Researcher: An arginine sits on a loop of the target, a DUF3168 domain-containing protein from Sphingomonadales, and a 71-residue minibinder is modelled against it. Here are the sequences.

Target: MEEALVARLRASAAIVAVAGVYNGRPAIDVGERRSDKPESFPACFIDINFPGRMYDQDGPQGLHIPRIRFECFGRSWLQAKQLARAITELVETPDEVGGIRFHRGAQLVFERNMTPEDLGGGIKVFRNLRDMTIPYTPT

Starting binder: GNYYYYYYELLYYYMYGYNEENLRKLRRIKRKLYRILASSDLSDDEFARVISLYPMAQFIIEYVEEELRRQ

Predicted complex (target, then binder):
């Protein structure tokens, strides 16, 4: 599922227009890697294994309802939030990508501005967290 | 379908009942919601309405679990 989600986000013109660039591609990743270079902002970090998730094991129908965390990083609050909003709007739309059917009704269930990361020299990275429930079924 | 019943029942347990019995009832509601969502009988609009109750149920379950742990 995470590969399909990343592919969906990176292929979106609305997200590509807003997202920074890392290694020649939109700065949207699963895992922990990020760059501090100015051109990589805004960036998004996806966490599928976030503790306190609202998901169940597969039923006979294969429906999954995970809670997925998107952490958006920017050189300003506006920059971080602009990417976060673009991601939220995309994910709320149903789609079928990479053998995954993303159902209607994905929902923003948590949002918080985190303490900015201090890079030193008066440079701060602003962090916006959004958790979404994203119902999907493998096809 | 009459999914408003689930909304009001969830709200009742959130407002009035922080005990192990109500926690079991909340978990049962979440399982019922999953079975409804996993069926192939819902229209896209019905799915969208019912799915909104699932994060609500989970939030209330976690809230009640935390409150009971503090007792």
């Amino acid at each position: 599922m995470e590969e399909a989600l990343v592919a969906r986000l990176r292929a979106s013109a609305a997200i590509v227009a807003v997202a920074g660039v890392y290694n020649g591609r939109p700065a949207i990743d699963v895992g922990e890697r990020r760059s501090d270079k100015p051109e990589s902002f805004p960036a998004c970090f996806i966490d599928i294994n976030f503790p306190g998730r609202m998901y169940d094991q597969d039923g006979p129908q294969g429906l999954h309802i995970p809670r997925i965390r998107f952490e958006c990083f920017g050189r300003s609050w506006l920059q971080a939030k602009q990417l976060a909003r673009a991601i939220t709007e995309l994910v709320e739309t149903p789609d079928e990508v990479g053998g995954i059917r993303f159902h209607r009704g994905a929902q923003l269930v948590f949002e918080r501005n985190m303490t900015p990361e201090d890079l030193g020299g008066g440079i701060k990275v602003f962090r916006n967290l959004r958790d979404m429930t994203i119902p999907y079924t493998p096809t | 379908g009459n999914y408003y019943y689930y909304y009001y029942e969830l709200l009742y347990y959130y407002m009035y009942g922080y005990n192990e019995e109500n926690l079991r009832k909340l978990r049962r509601i979440k399982r019922k919601l999953y079975r409804i969502l996993a069926s192939s009988d819902l229209s896209d609009d019905e799915f969208a309405r019912v799915i909104s109750l699932y994060p609500m149920a989970q939030f209330i379950i976690e809230y009640v679990e935390e409150e009971l742990r503090r007792q």

How does the binder meet that arginine?

Modeller: It is the target's Arg104, and binder Asp45, on helix 3, forms a salt bridge with it. Further along that helix, Phe47 and Ile51 lie against the target's Pro135, while Tyr34 on helix 2 reaches the loop bearing the target's Leu63. All structures and effects here are computed, with each outcome resting on a prediction of the interface rather than a measurement.

Researcher: Each binder mutant is compared with the best design so far, the incumbent. What does Tyr34Phe+Asp44Glu do?

Modeller: It is predicted to bind worse, and the model cannot place it reliably. Binder Tyr34 hydrogen-bonds to the target backbone at Gly59 and Leu63, while Asp44 only grazes the target's Arg101 and Arg104. Losing the tyrosine hydroxyl is a plausible cause, but the longer acid could share the blame.

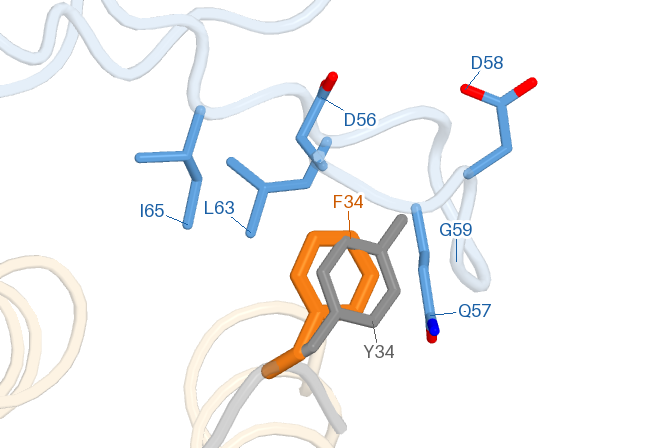
Tyr34Phe is shown near the target's Gly59 and Leu63, with the old side chain gray, the new one orange and target residues blue. The close-ups each come from a single predicted structure, whose polar contacts are dashed; the text follows the consensus of the predictions, so the two can differ.

Researcher: And Tyr8Leu+Tyr54Trp?

Modeller: This mutant scores above the starting design and becomes the incumbent. Position 8, on helix 1, has no lasting target contact either way. Trp54 rests on the target's Ile65 as the tyrosine did, though binder Pro55 loses touch with the target's Thr133. The larger ring may cover Ile65 better, but neither mutation is tested alone.

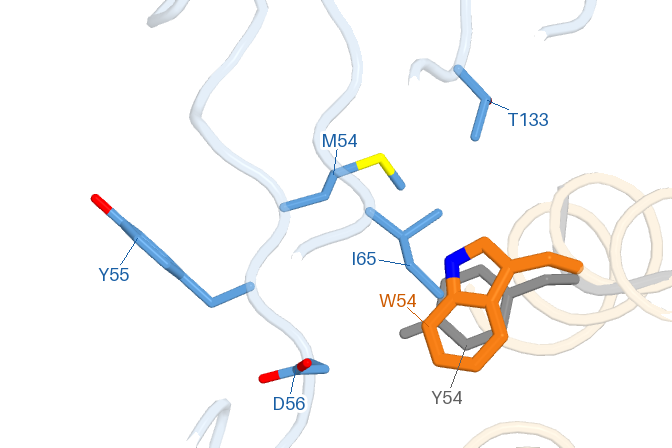
Tyr54Trp is shown with the target's Met54, Tyr55, Asp56 and Ile65.

Researcher: What about Tyr34Met?

Modeller: It is predicted to be severely damaging. The incumbent's tyrosine lies against the target's Leu63 and hydrogen-bonds to its backbone, whereas the mutant has no dependable binding position. Flexible methionine offers neither a ring nor a hydroxyl, which probably leaves that loop poorly held.

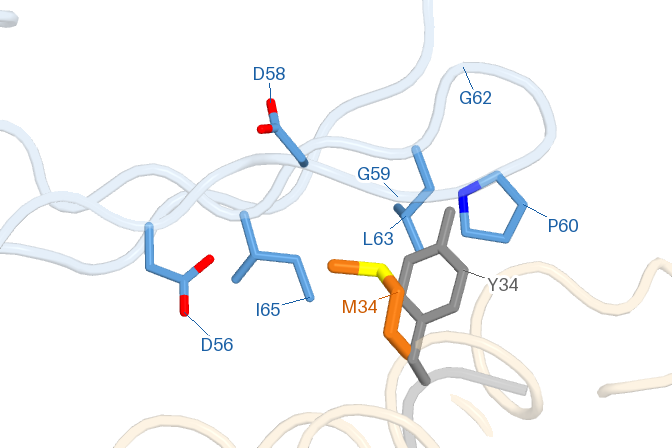
Tyr34Met is shown with the target's Gly59, Pro60, Leu63 and Ile65.

Researcher: How does Phe47Thr+Gln58Tyr fare?

Modeller: It scores far below the incumbent, with its placement uncertain. Binder Phe47 spans the target's Leu63, His103 and Pro135, a surface that small, polar threonine could hardly cover. Binder Gln58 only brushes the target's Met54, so I suspect the lost phenylalanine, without being able to separate the two.

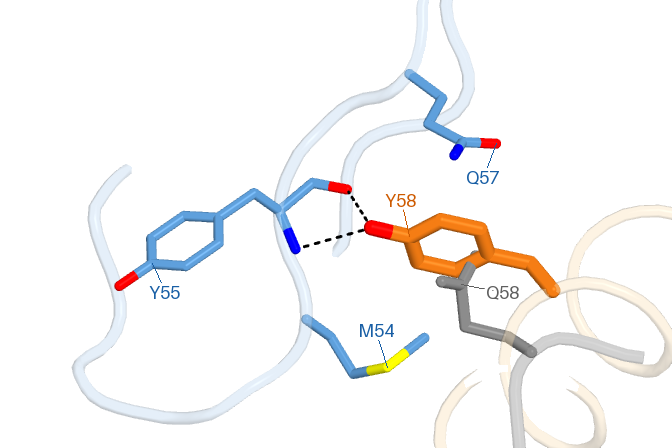
Gln58Tyr is shown with the target's Met54, Tyr55 and Gln57.

Researcher: What happens with Ile51Leu?

Modeller: Binding is predicted to be worse. Leucine touches the same target residues as isoleucine, namely Ile65, Gly105 and Pro135, so the contacts do not explain it. The two differ only in branching, which hints that shape matters here.

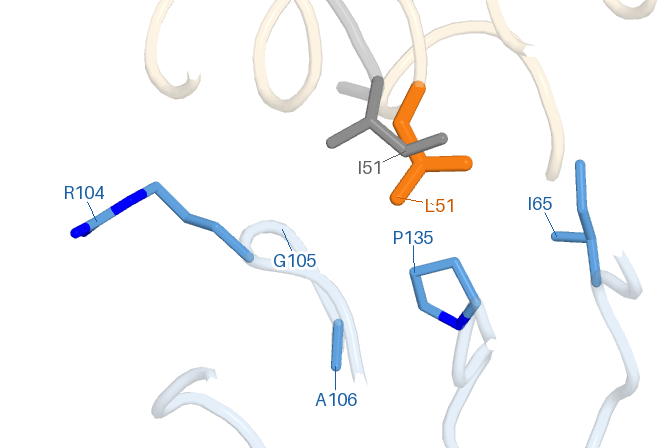
Ile51Leu is shown with the target's Ile65, Gly105 and Pro135.

Researcher: And Asp44Leu?

Modeller: That is expected to hurt badly. Binder Asp44, early in helix 3, lies against the target's Arg104, and with leucine the model finds no convincing arrangement. Although Asp44 makes no modelled salt bridge, its negative charge probably suits the arginine better than a hydrocarbon does.

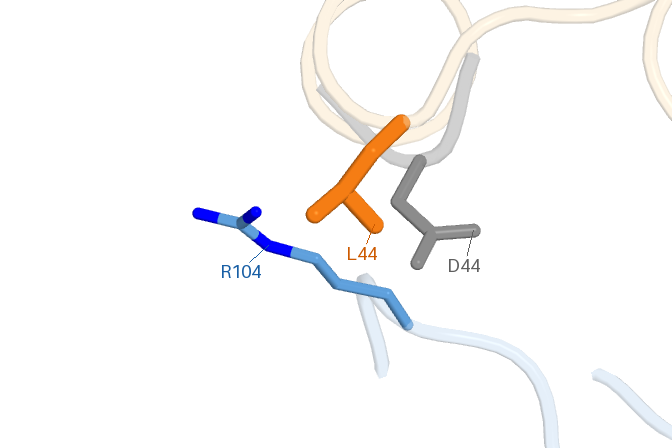
Asp44Leu is shown beside the target's Arg104, with the mutant laid onto the earlier design's pose.

Researcher: What of Phe47Tyr+Glu62Asp?

Modeller: The pair is predicted to be strongly deleterious, and no trustworthy complex emerges. Binder Glu62 has no regular target partner at this stage, whereas Phe47 sits against the target's Leu63, His103 and Pro135. An added hydroxyl may be hard to accommodate there, though aspartate, a poorer helix former, could contribute.

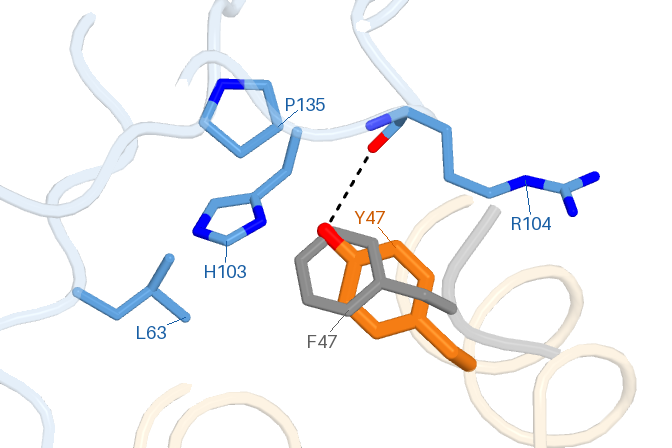
Phe47Tyr is shown with the target's Leu63, His103 and Pro135.

Researcher: How about Ala48Glu+Ile51Ser?

Modeller: This mutant is predicted to bind far worse, and its docking is unresolved. Binder Ala48 fits against the target's Arg104, where glutamate might crowd the site despite its complementary charge. Serine also removes most of the nonpolar bulk facing the target's Ile65, Gly105 and Pro135. Either could be responsible.

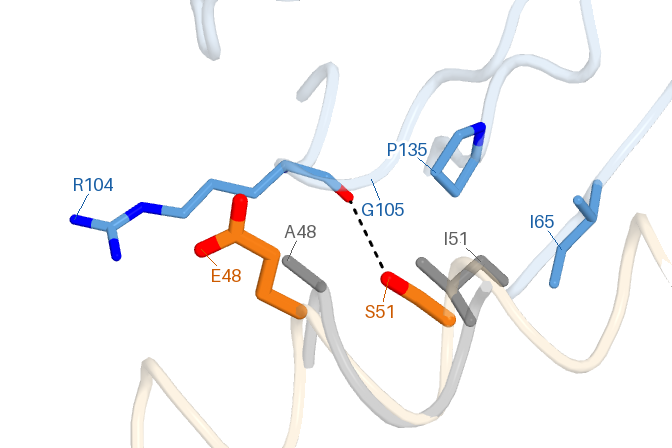
Ile51Ser and Ala48Glu are shown with the target's Ile65, Arg104, Gly105 and Pro135.

Researcher: What does Tyr34Trp do?

Modeller: It scores below the incumbent. Tryptophan settles against the target's Gly59 and Pro60, giving up both the packing and the backbone hydrogen bond at Leu63. Taken with the phenylalanine and methionine mutants, this suggests that the loop favors a ring tipped with a hydroxyl.

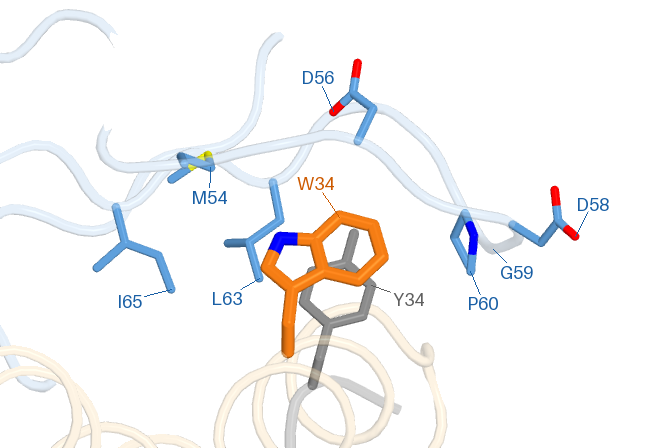
Tyr34Trp is shown with the target's Gly59, Pro60 and Leu63.

Researcher: And Ile51Phe?

Modeller: It is predicted to be advantageous, so it joins the incumbent. Phenylalanine keeps the contacts with the target's Ile65, Gly105 and Pro135 and extends to Gln107 and Thr133 on the strands. Binder Tyr34 also gains the target's Ile65, and Asp44 its Pro94. The ring apparently fills space that neither isoleucine nor leucine reaches.

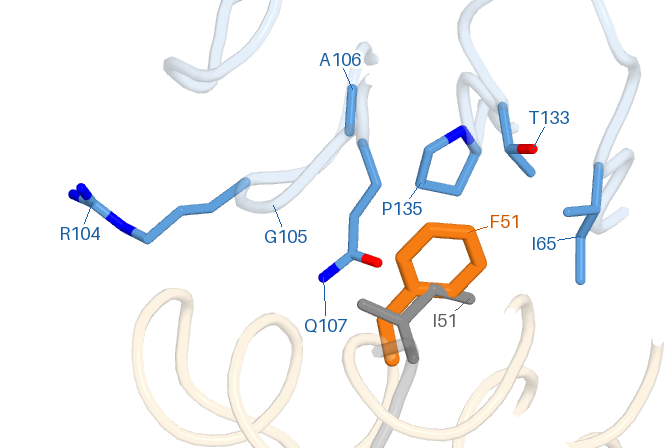
Ile51Phe is shown with the target's Ile65, Gly105, Gln107, Thr133 and Pro135.

Researcher: What about Asp45Glu+Phe51Tyr?

Modeller: Together they are expected to hurt. Glu45 preserves the salt bridge to the target's Arg104, and Tyr51 trades packing against the target's Thr133 for a hydrogen bond to it. Binder Tyr34 loses the target's Ile65. The new bond may not repay burying a hydroxyl, or the longer acid may fit less well.

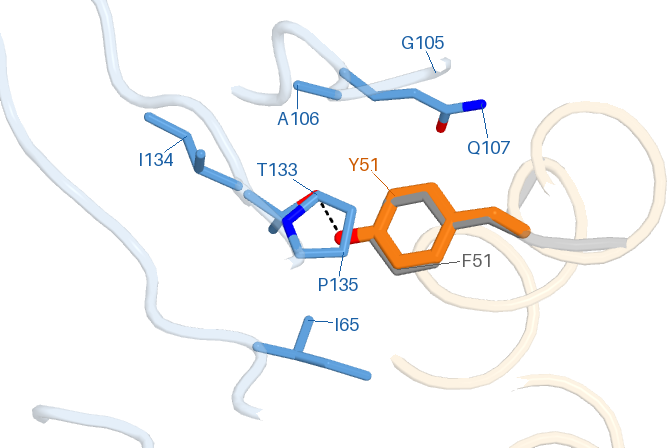
Phe51Tyr is shown with the target's Ile65, Gln107, Thr133 and Pro135.

Researcher: How does Pro55Asn fare?

Modeller: The mutant is predicted to bind better and takes over as incumbent. Proline rests on the target's Gln107 and Val109. Asparagine leaves Val109 but hydrogen-bonds to both Gln107 and Thr133, and binder Tyr34 picks up the target's Asp56. An amide plausibly suits these polar strand residues, and removing proline may also relax helix 3.

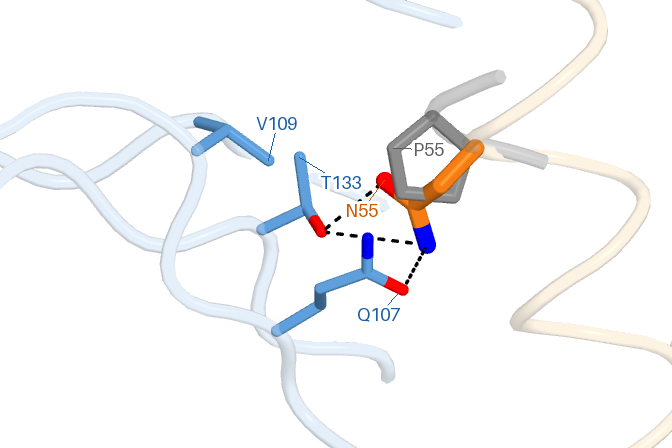
Pro55Asn is shown with the target's Gln107, Val109 and Thr133.

Researcher: And Ser52Ala+Tyr63Glu?

Modeller: The pair is predicted to be neutral, so the incumbent stays. Binder position 52 only skims the target's Gln107 with either residue, and binder position 63 makes no consistent contact as tyrosine or glutamate.

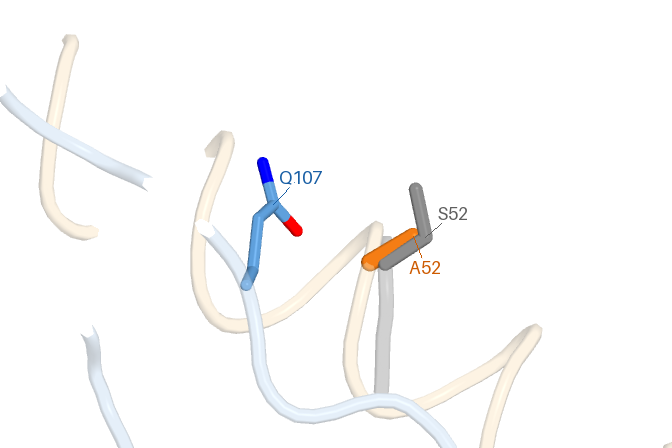
Ser52Ala is shown beside the target's Gln107.

Researcher: What happens with Asn55Asp+Gln58Asn?

Modeller: That is predicted to be deleterious. Binder Asp55 still touches the target's Gln107 but loses the hydrogen bonds to it and Thr133, perhaps because a carboxylate cannot donate them. The shorter Asn58 also falls away from the target's Tyr55. Both losses could count, and a contact gained between binder Phe51 and Gln107 does not offset them.

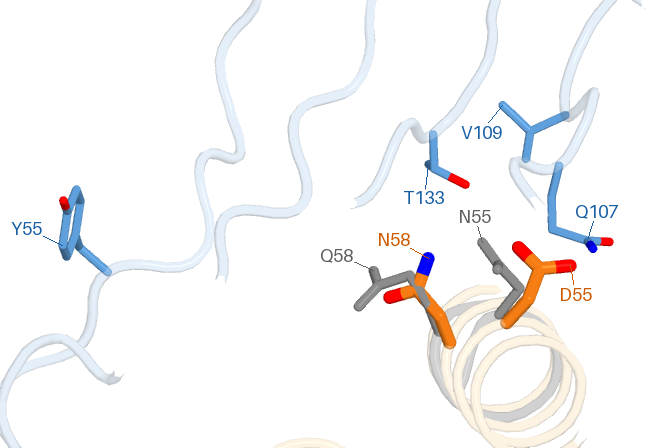
Asn55Asp and Gln58Asn are shown with the target's Tyr55, Gln107 and Thr133.

Researcher: And Ser52Ala by itself?

Modeller: It is predicted to be tolerated, with no gain, and is not kept. Alanine, like serine, hardly meets the target's Gln107, so the hydroxyl seems dispensable. Elsewhere, binder Tyr34 exchanges its contact with the target's Asp56 for a hydrogen bond to the backbone of Gln57.

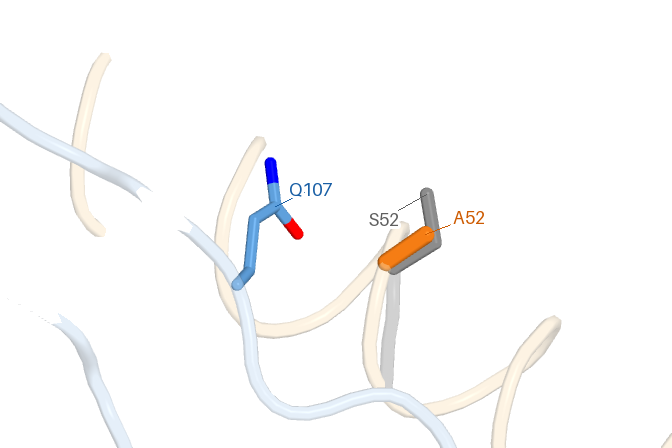
Ser52Ala is shown with the target's Gln107.

Researcher: What does Asp44Ile do?

Modeller: It scores far below the incumbent. Isoleucine still lies against the target's Arg104, and the only contact lost is between binder Tyr34 and the target's Asp56, which hardly explains so large a drop. As with leucine, the likely cost is replacing a negative charge beside the arginine with a greasy side chain.

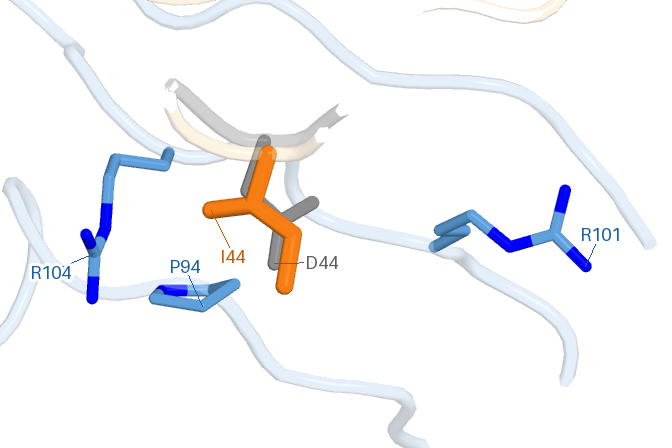
Asp44Ile is shown with the target's Pro94, Arg101 and Arg104.

Researcher: How about Val64Phe?

Modeller: It scores about level with the incumbent, which stands. Neither side chain at this helix 3 position engages the target steadily. Binder Tyr34 again lets go of the target's Asp56, suggesting that this contact matters little.

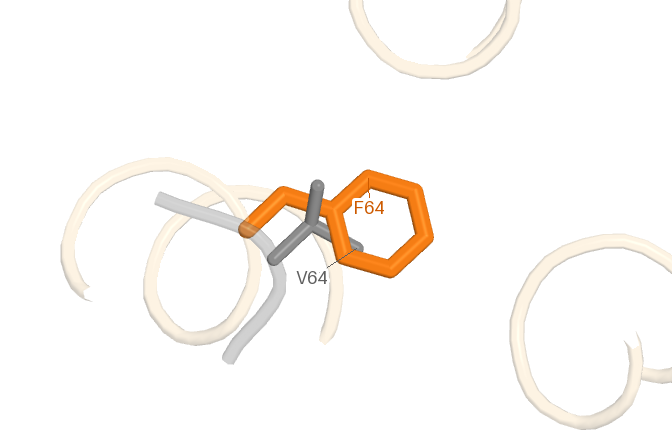
Val64Phe is shown with no target residue close enough to be drawn.

Researcher: And Leu37Met+Ser40Gly?

Modeller: No real change is predicted, and neither mutation is retained. Binder Leu37, on helix 2, packs against the target's Leu63, while methionine only lightly touches Leu63 and Ile65. Loop position 40 has no stable contact either way, and binder Phe51 gains the target's Ala106. Position 37 looks peripheral.

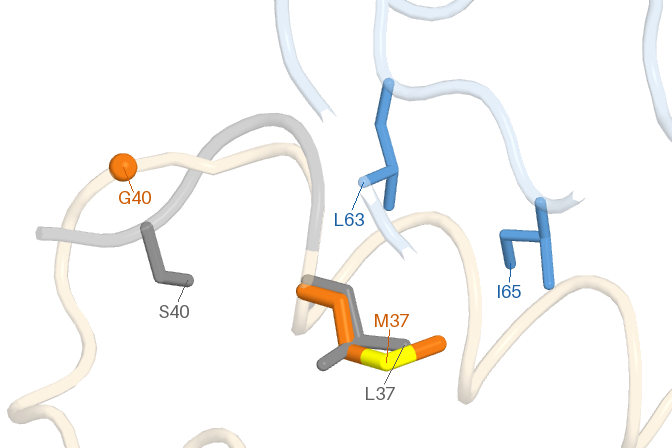
Leu37Met and Ser40Gly are shown with the target's Leu63 and Ile65.

Researcher: Which design comes out best?

Modeller: The one carrying Tyr8Leu+Ile51Phe+Tyr54Trp+Pro55Asn. It is predicted to bind far better than the starting design, and its interface is modelled with confidence.

Final binder: GNYYYYYLELLYYYMYGYNEENLRKLRRIKRKLYRILASSDLSDDEFARVFSLWNMAQFIIEYVEEELRRQ

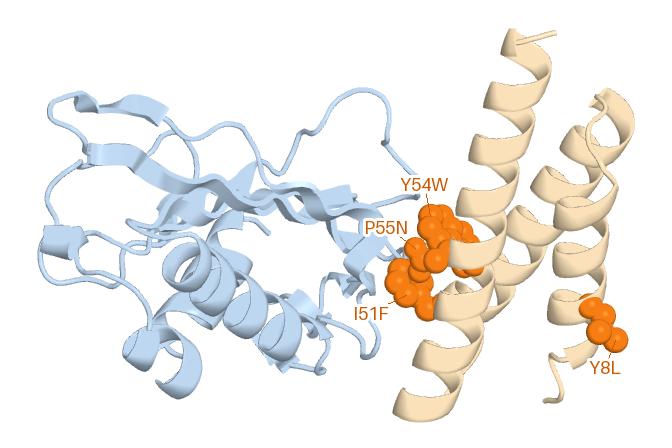
The whole final complex is shown with the target pale blue, the binder pale orange and the side chains that differ from the start as orange spheres.

Researcher: What does this target want from a binder?

Modeller: The predictions favor an aromatic core, with binder Phe47 and Phe51 covering the nonpolar patch formed by the target's Leu63, Ile65 and Pro135. Binder Trp54 adjoins it, lying on the target's Ile65 and Tyr55 and hydrogen-bonding to Asp56 in the final model, though its benefit is never isolated.

Around that core, they favor matched polar groups: tyrosine at binder position 34 for the backbone of the target's Leu63, asparagine at 55 for the target's Gln107 and Thr133, and aspartates at 44 and 45 beside the target's Arg104.

They argue against hydrophobic residues at binder position 44, replacing Tyr34, and an aliphatic residue in place of Phe51. Less certainly, since the evidence comes from paired mutations, they disfavor polar substitutions at 47 and 51 and an acid at 48 or 55.